Biochemist: We have a nanobody designed against a DUF3253 domain-containing protein from Cyclobacteriaceae.

The target sequence, possibly one domain of that protein: MDILKVAILEMSRIRADKSFCPSEVVRAMYPESWRHFLTDVREKAWEMYLEGEINLSQKGKSLDKHQKPRGPLRISKPISEGGC

The starting nanobody: QVQLVESGGALVQPGGSLRLSCAASGFTILFSTMRWYRQAPGKEREWVAGINVITSSISYEDSVKGRFTISRDDARNTVYLQMNSLKPEDTAVYYCAKNDIFSRDGDDQYWGQGTQVTVSS

The predicted pose of the binder on its target:
């Protein structure tokens, strides 16, 4: 079981249409040691974004899939292209 | 919807054993703190044991240490309480409870309806 992937999906389900940052996931799971998992949860979020399982954005904009982002990120549910 | 269903309560003789189950639905126990409580006739409900499923941190009330074991089965989304060396003073209705770790409202607590354990000759 990929615990970080399941955690990201569960937080997405509970937070509904509200975005959250990757650190919120590991802060909830590991309140005393979450800093040790920041790279891991960011890498997992990036992998899930590339697979279309979540949306990942910075400053309200979706990311270039050819370049891993630096700096703060927001996780949200996948966006339907065209937004009908 | 969130549901907790306890089962496994029975009448047993002193020194006997029982395993209680708490089957969860509507959420995953993976991101919950799960706890067992009990309430004897005429007494306040008291905490018995708890497990934080993410960290595997387990704790017990002093009077049950060494006799009771809390465990989990993630595939069945179920928490167990193995009760050994049962005593008449363990007679109570046993309740399962959970707290969600991802809710921004904090410690929302959900309860099952309980299962009766009776330890008697």
């Amino acid at each position: 079981m990929d615990i970080l992937k399941v955690a990201i999906l569960e937080m997405s389900r509970i937070r509904a249409d509200k975005s959250f940052c990757p650190s919120e996931v590991v802060r909830a799971m590991y309140p005393e040691s979450w800093r040790h998992f920041l790279t891991d949860v960011r890498e997992k979020a990036w992998e899930m974004y590339l697979e279309g399982e979540i949306n990942l954005s910075q400053k309200g904009k979706s990311l270039d899939k050819h370049q891993k982002p630096r700096g703060p990120l927001r996780i949200s549910k996948p966006i339907s292209e065209g937004g009908c | 919807q969130v549901q907790l269903v306890e089962s496994g309560g029975a009448l047993v003789q002193p020194g006997g054993s029982l395993r209680l189950s708490c089957a969860a639905s509507g959420f995953t126990i993976l991101f919950s703190t799960m706890r067992w409580y009990r309430q004897a006739p005429g007494k306040e409900r008291e905490w018995v044991a708890g497990i934080n499923v993410i960290t595997s941190s387990i704790s017990y009330e002093d009077s049950v240490k060494g006799r009771f074991t809390i465990s989990r089965d993630d595939a069945r989304n179920t928490v167990y309480l193995q009760m050994n060396s049962l005593k008449p003073e363990d007679t109570a209705v046993y309740y399962c409870a959970k707290n969600d770790i991802f809710s921004r409202d904090g410690d929302d607590q959900y309860w099952g309806q309980g299962t009766q354990v009776t330890v008697s000759s």

How does it sit on the target?

Structural biologist: It has no reliable placement, so there are no starting contacts to describe. The structures and all changes in binding here come from computation, not experiment. Residues are numbered sequentially along each chain, without an antibody numbering scheme.

Biochemist: We'll compare each variant with the baseline, the best nanobody so far. What does F31->H in CDR1 do?

Structural biologist: It gives a predicted loss. Histidine is a smaller, more polar ring, but neither design docks convincingly, so contacts can't explain the difference.

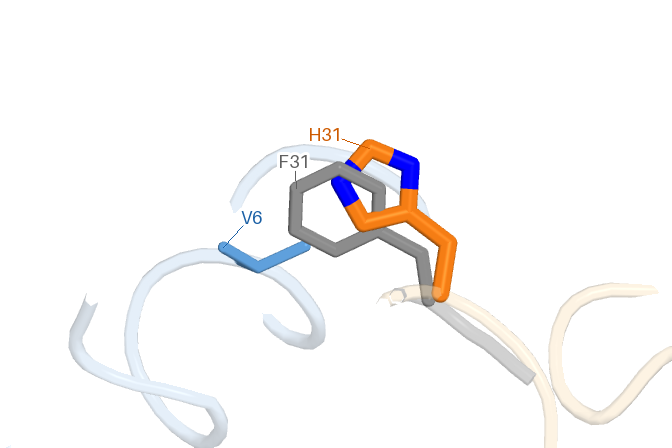
F31->H near target V6, in an overlay with the old side chain gray, the new one orange and the target blue. Here and below, any dashes link polar atoms that lie close in one sampled model; some don't hold up in repeat predictions, and the text doesn't count them.

Biochemist: And F102->V, in CDR3?

Structural biologist: Predicted affinity is lower. Valine stays hydrophobic but offers much less surface than phenylalanine. The placement is still uncertain.

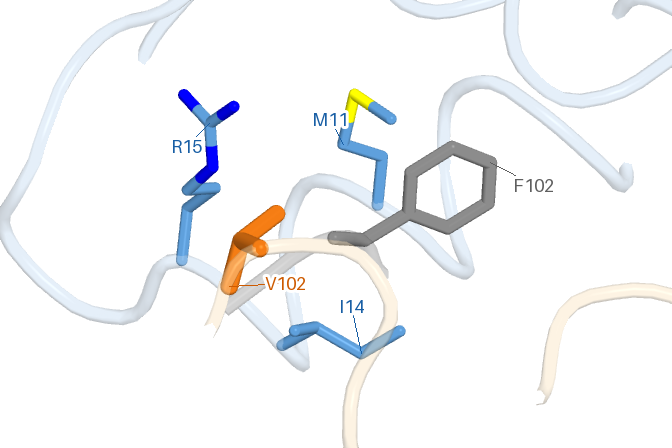
Overlay of F102->V with target M11, I14 and R15.

Biochemist: What about L30->V + I101->W + F102->Q + R104->D?

Structural biologist: Another predicted loss. This shortens a CDR1 side chain while changing bulk, polarity and charge in CDR3. Without a dependable structure, I can't single out a cause.

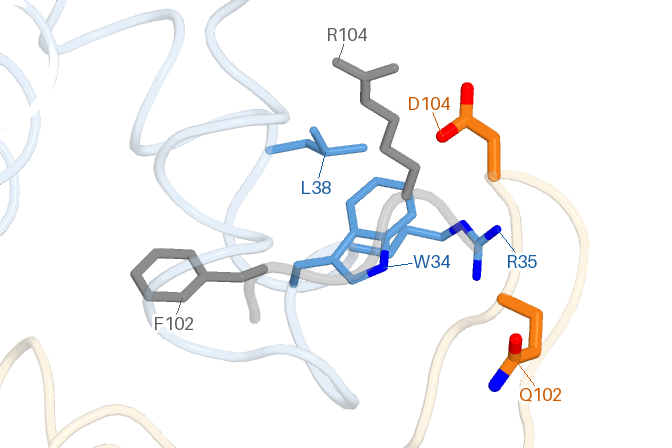
Overlay of F102->Q + R104->D with target W34, R35 and L38.

Biochemist: How does T28->K fare?

Structural biologist: Its predicted affinity is lower than the baseline's. CDR1 gains a long, positive side chain, and the nanobody still finds no clear site.

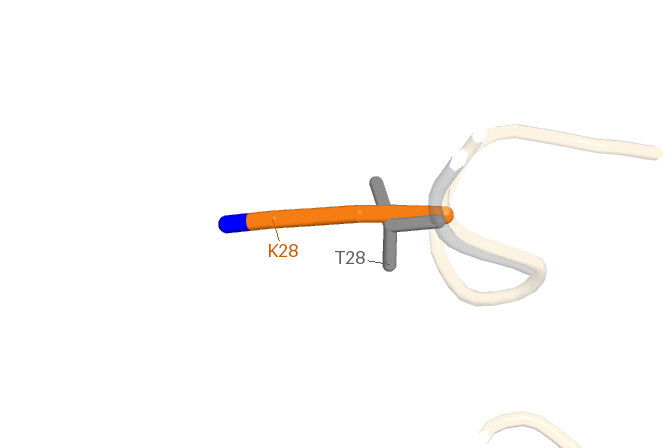
Overlay of T28->K, with no target residue near enough to draw.

Biochemist: And T28->N + I54->L + I101->L + F102->Q?

Structural biologist: That is a predicted loss too. All three CDRs change, with no trustworthy contacts to interpret. The starting design remains the baseline.

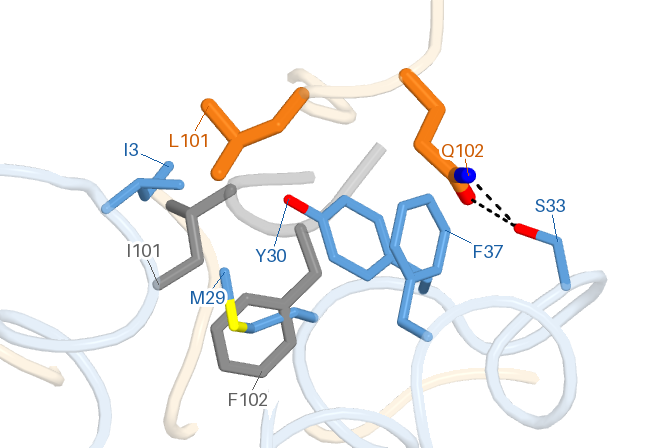
Overlay of I101->L + F102->Q with target I3, M29, Y30, S33 and F37.

Biochemist: What happens with T55->S, in CDR2?

Structural biologist: The modelled interface improves, and this becomes the baseline. The nanobody now has a defined position, with S55 against target Y30, and its F31 and F102 on a largely hydrophobic helical surface. Serine keeps threonine's hydroxyl and drops its methyl group, which may let the loop settle more easily, though I have no earlier contacts to compare.

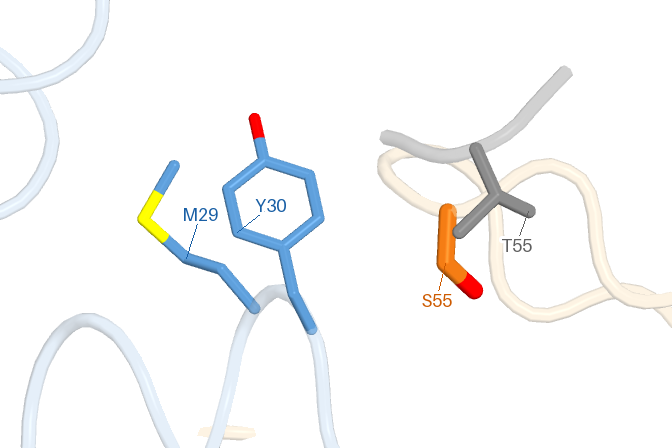
T55->S beside target M29 and Y30.

Biochemist: With S55 in place, what does I54->R do?

Structural biologist: It brings a predicted loss. In CDR2, I54 rests against target I3, M29 and Y30, whereas the arginine variant can't be placed reliably. A long, charged side chain probably suits that nonpolar patch poorly.

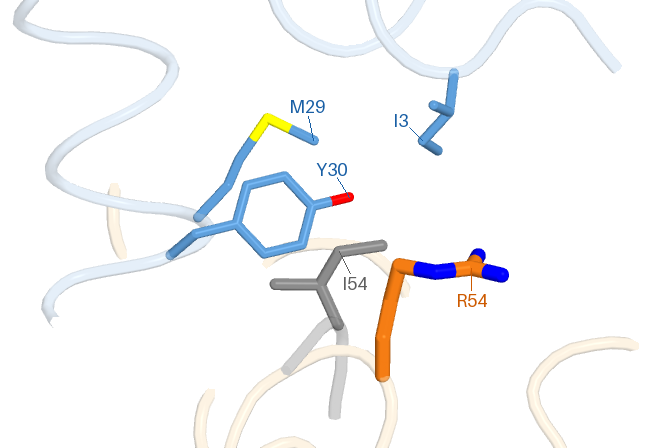
Overlay of I54->R with target I3, M29 and Y30.

Biochemist: And arginine in CDR1, F31->R?

Structural biologist: Predicted affinity is far lower. F31 lies against target I3, V6, A7 and E10, along one side of a helix, and with arginine the binding mode becomes uncertain. Arginine could in principle pair with the glutamate, but the rest of that surface is hydrophobic, and covering it seems to matter more.

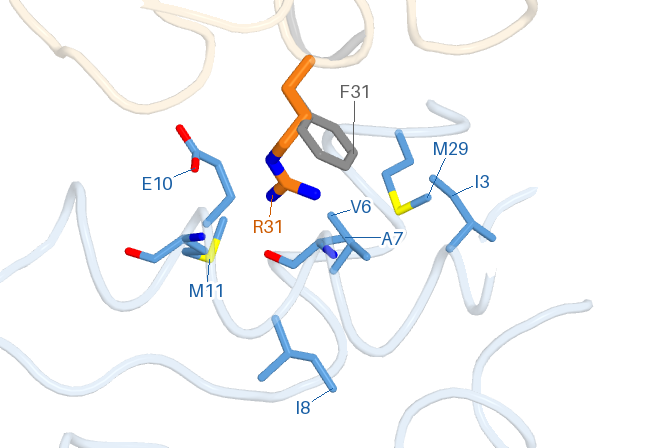
Overlay of F31->R with target I3, V6, A7, E10 and M29.

Biochemist: What about F102->N?

Structural biologist: A large predicted loss. F102 nestles among target A7, E10, M11, I14, V25, A28 and M29, and its backbone hydrogen-bonds to target R15. The variant has no settled placement. Asparagine has the same backbone groups, so the likelier problem is that a small polar amide can't fill the ring's hydrophobic site.

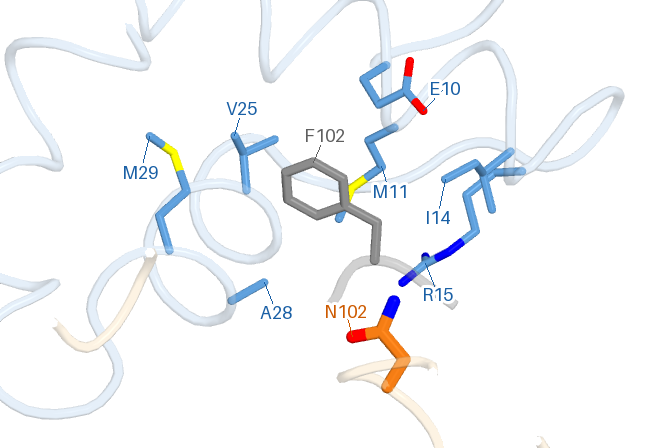
Overlay of F102->N with target E10, M11, I14, R15, V25, A28 and M29.

Biochemist: How does L30->F + F31->V + I54->L + S103->L compare?

Structural biologist: The modelled interface deteriorates sharply. In the baseline, L30, F31 and I54 all meet target I3, while S103 only grazes target I14. The variant no longer docks clearly, although every new residue is hydrophobic. That suggests shape matters too, but the mutations' effects can't be separated.

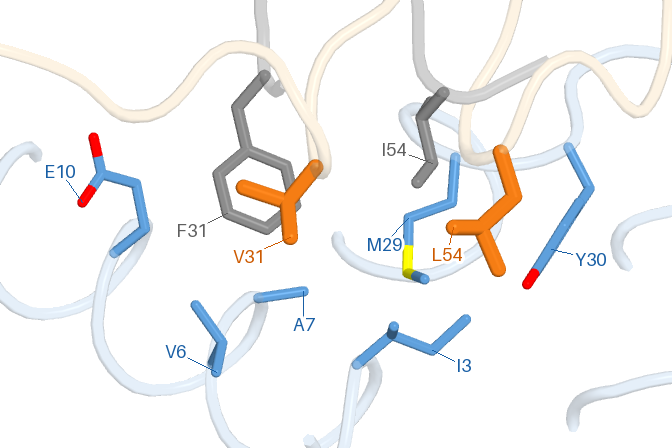
F31->V + I54->L with target I3, V6, A7, E10, M29 and Y30.

Biochemist: And S55->M?

Structural biologist: Predicted affinity is much lower. Serine sits against target Y30, and methionine leaves the nanobody without a dependable position. Since threonine also does worse than serine, this spot may have room only for a small side chain.

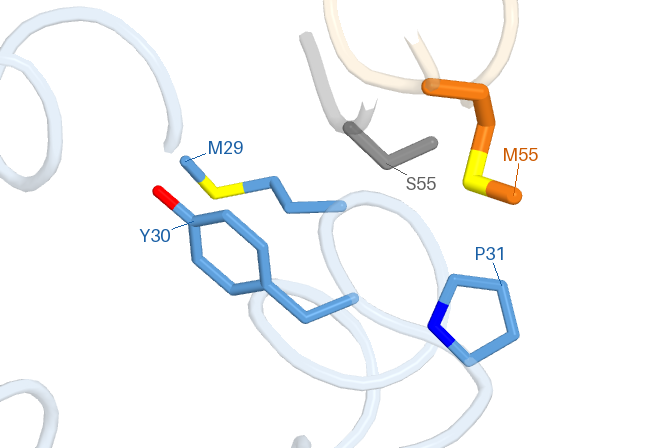
S55->M beside target M29, Y30 and P31.

Biochemist: What does N52->Q do, also in CDR2?

Structural biologist: It gives a predicted gain. Asparagine only brushes target A28 and M29, while glutamine hydrogen-bonds to the backbone of A28. The extra methylene plausibly brings the amide within reach. Elsewhere, binder R104 is no longer close to the like-charged target R74, which may help as well. Q52 joins S55 in the baseline.

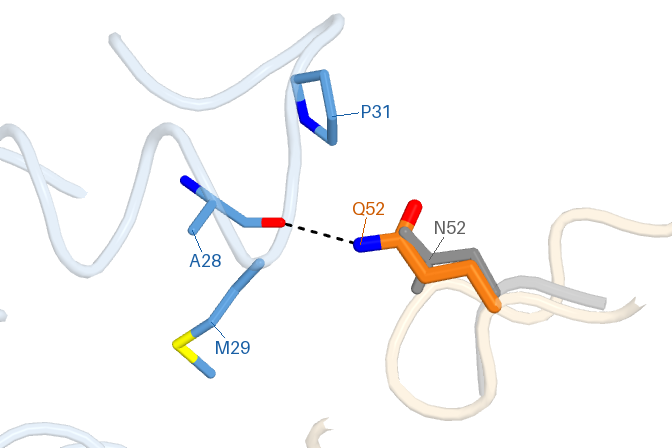
N52->Q beside target A28, M29 and P31.

Biochemist: What about F31->V + I101->M + F102->Y + R104->W?

Structural biologist: The predicted loss is large, and the placement becomes unreliable. Both interface phenylalanines are replaced, along with I101, which leans on target A28 and M29. So is R104, which forms a salt bridge with target E24 but lies against the positive target R15. Any of these changes could contribute.

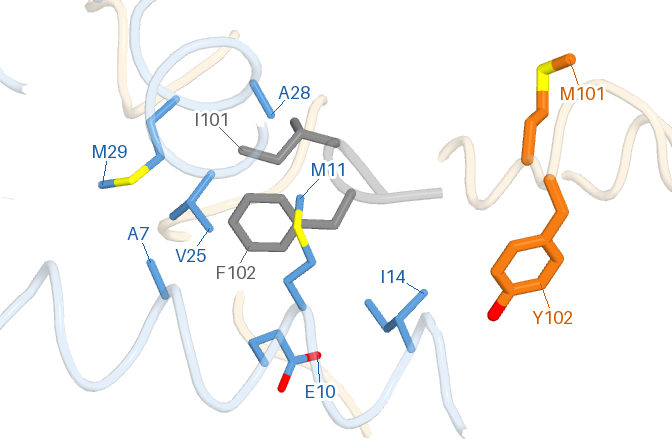
Overlay of I101->M + F102->Y with target A7, E10, M11, I14, V25, A28 and M29.

Biochemist: And F31->L on its own?

Structural biologist: Predicted affinity is essentially unchanged, so the baseline keeps F31. Leucine still covers target I3, V6 and A7, and trades E10 for M29. Binder F102 picks up target V25 but loses its backbone hydrogen bond to R15, and binder I54 loses touch with target I3. Position 31 apparently can do without a ring if the side chain stays sizeable and hydrophobic.

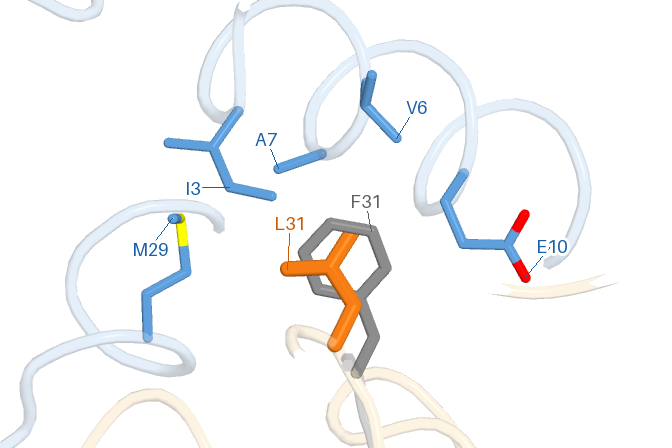
F31->L with target I3, V6, A7, E10 and M29.

Biochemist: How about F102->Y alone?

Structural biologist: The modelled interface deteriorates greatly. Phenylalanine fits among residues including target A7, M11, I14, A28 and M29, but with tyrosine no clear binding mode remains. The only addition is a hydroxyl, so the site probably lacks either room or a hydrogen-bond partner for it.

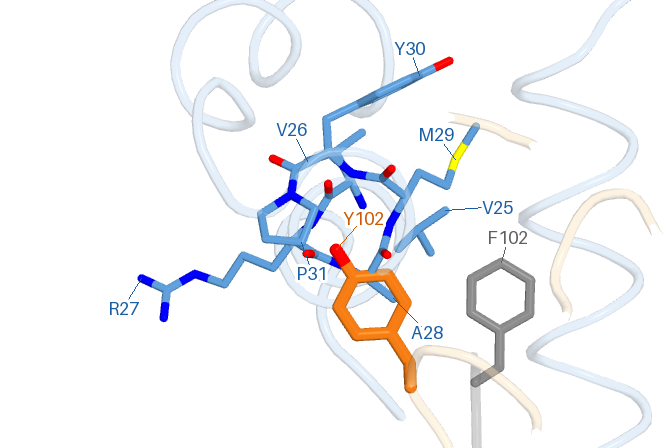
Overlay of F102->Y with target residues V25 through P31.

Biochemist: What happens with I54->V + D100->N + R104->E + G106->P?

Structural biologist: There is a large predicted gain, and this becomes the baseline. V54 keeps isoleucine's contacts with target I3, M29 and Y30. In CDR3, D100 sits near the similarly negative target E10, whereas neutral N100 hydrogen-bonds to it and still touches target I14.

At binder position 104, arginine pairs with target E24 but crowds the positive R15. Glutamate gives up that pairing and forms salt bridges with target R15 and K18. P106 makes no lasting contact, though it might stiffen the loop, and binder F102 gains contact with target V25. Turning charge repulsions into attractions is a plausible explanation, but no mutation here is tested alone.

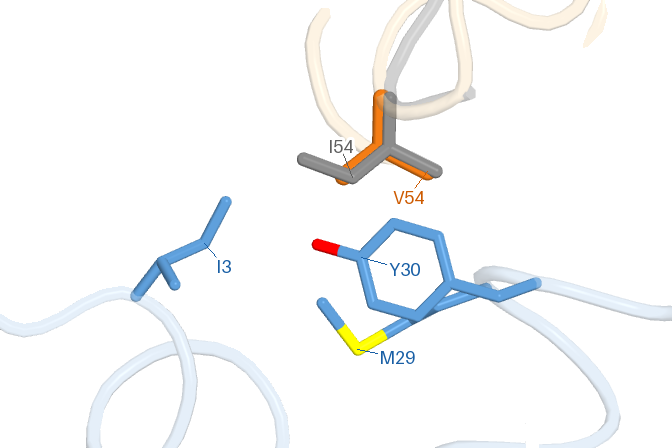
I54->V beside target I3, M29 and Y30.

Biochemist: Which design is best overall?

Structural biologist: That one, with far higher predicted affinity than the start and a confidently modelled interface. It carries N52->Q + I54->V + T55->S + D100->N + R104->E + G106->P.

Its sequence: QVQLVESGGALVQPGGSLRLSCAASGFTILFSTMRWYRQAPGKEREWVAGIQVVSSSISYEDSVKGRFTISRDDARNTVYLQMNSLKPEDTAVYYCAKNNIFSEDPDDQYWGQGTQVTVSS

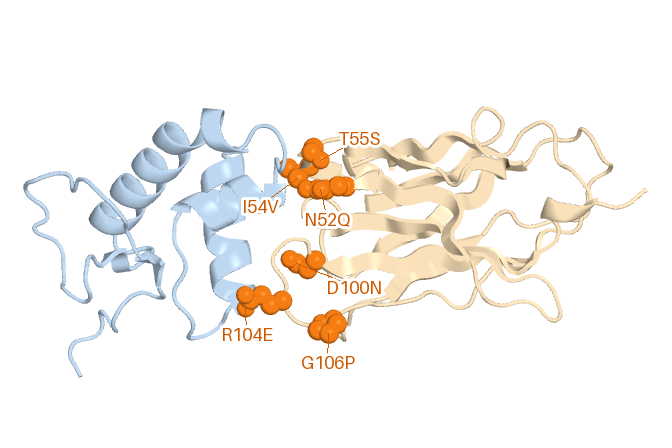
The whole final complex, with the target pale blue, the nanobody pale orange and side chains that differ from the start as orange spheres.

Biochemist: So what does this target want from a binder?

Structural biologist: The predictions favor a closely fitted hydrophobic center. F102 sits between the target's helical stretches around M11 and A28, with binder I101 alongside on A28 and M29. Phenylalanine or leucine at binder position 31 covers target I3, V6 and A7, and binder L30 meets target M1 and I3. Valine or isoleucine at 54 suits target I3, M29 and Y30, and a small serine is preferred at 55, although it isn't among the final design's main contacts.

Around that center, they favor matched polar groups: glutamine at 52 to reach the backbone of target A28 and M29, asparagine at 100 for target E10, and glutamate at 104 for target R15 and K18. The latter two have support only as part of a combination.

They disfavor arginine at 31 or 54, a long side chain like methionine at 55, and smaller or more polar replacements for F102, even tyrosine. Like charges beside target E10 and R15 are probably best avoided too.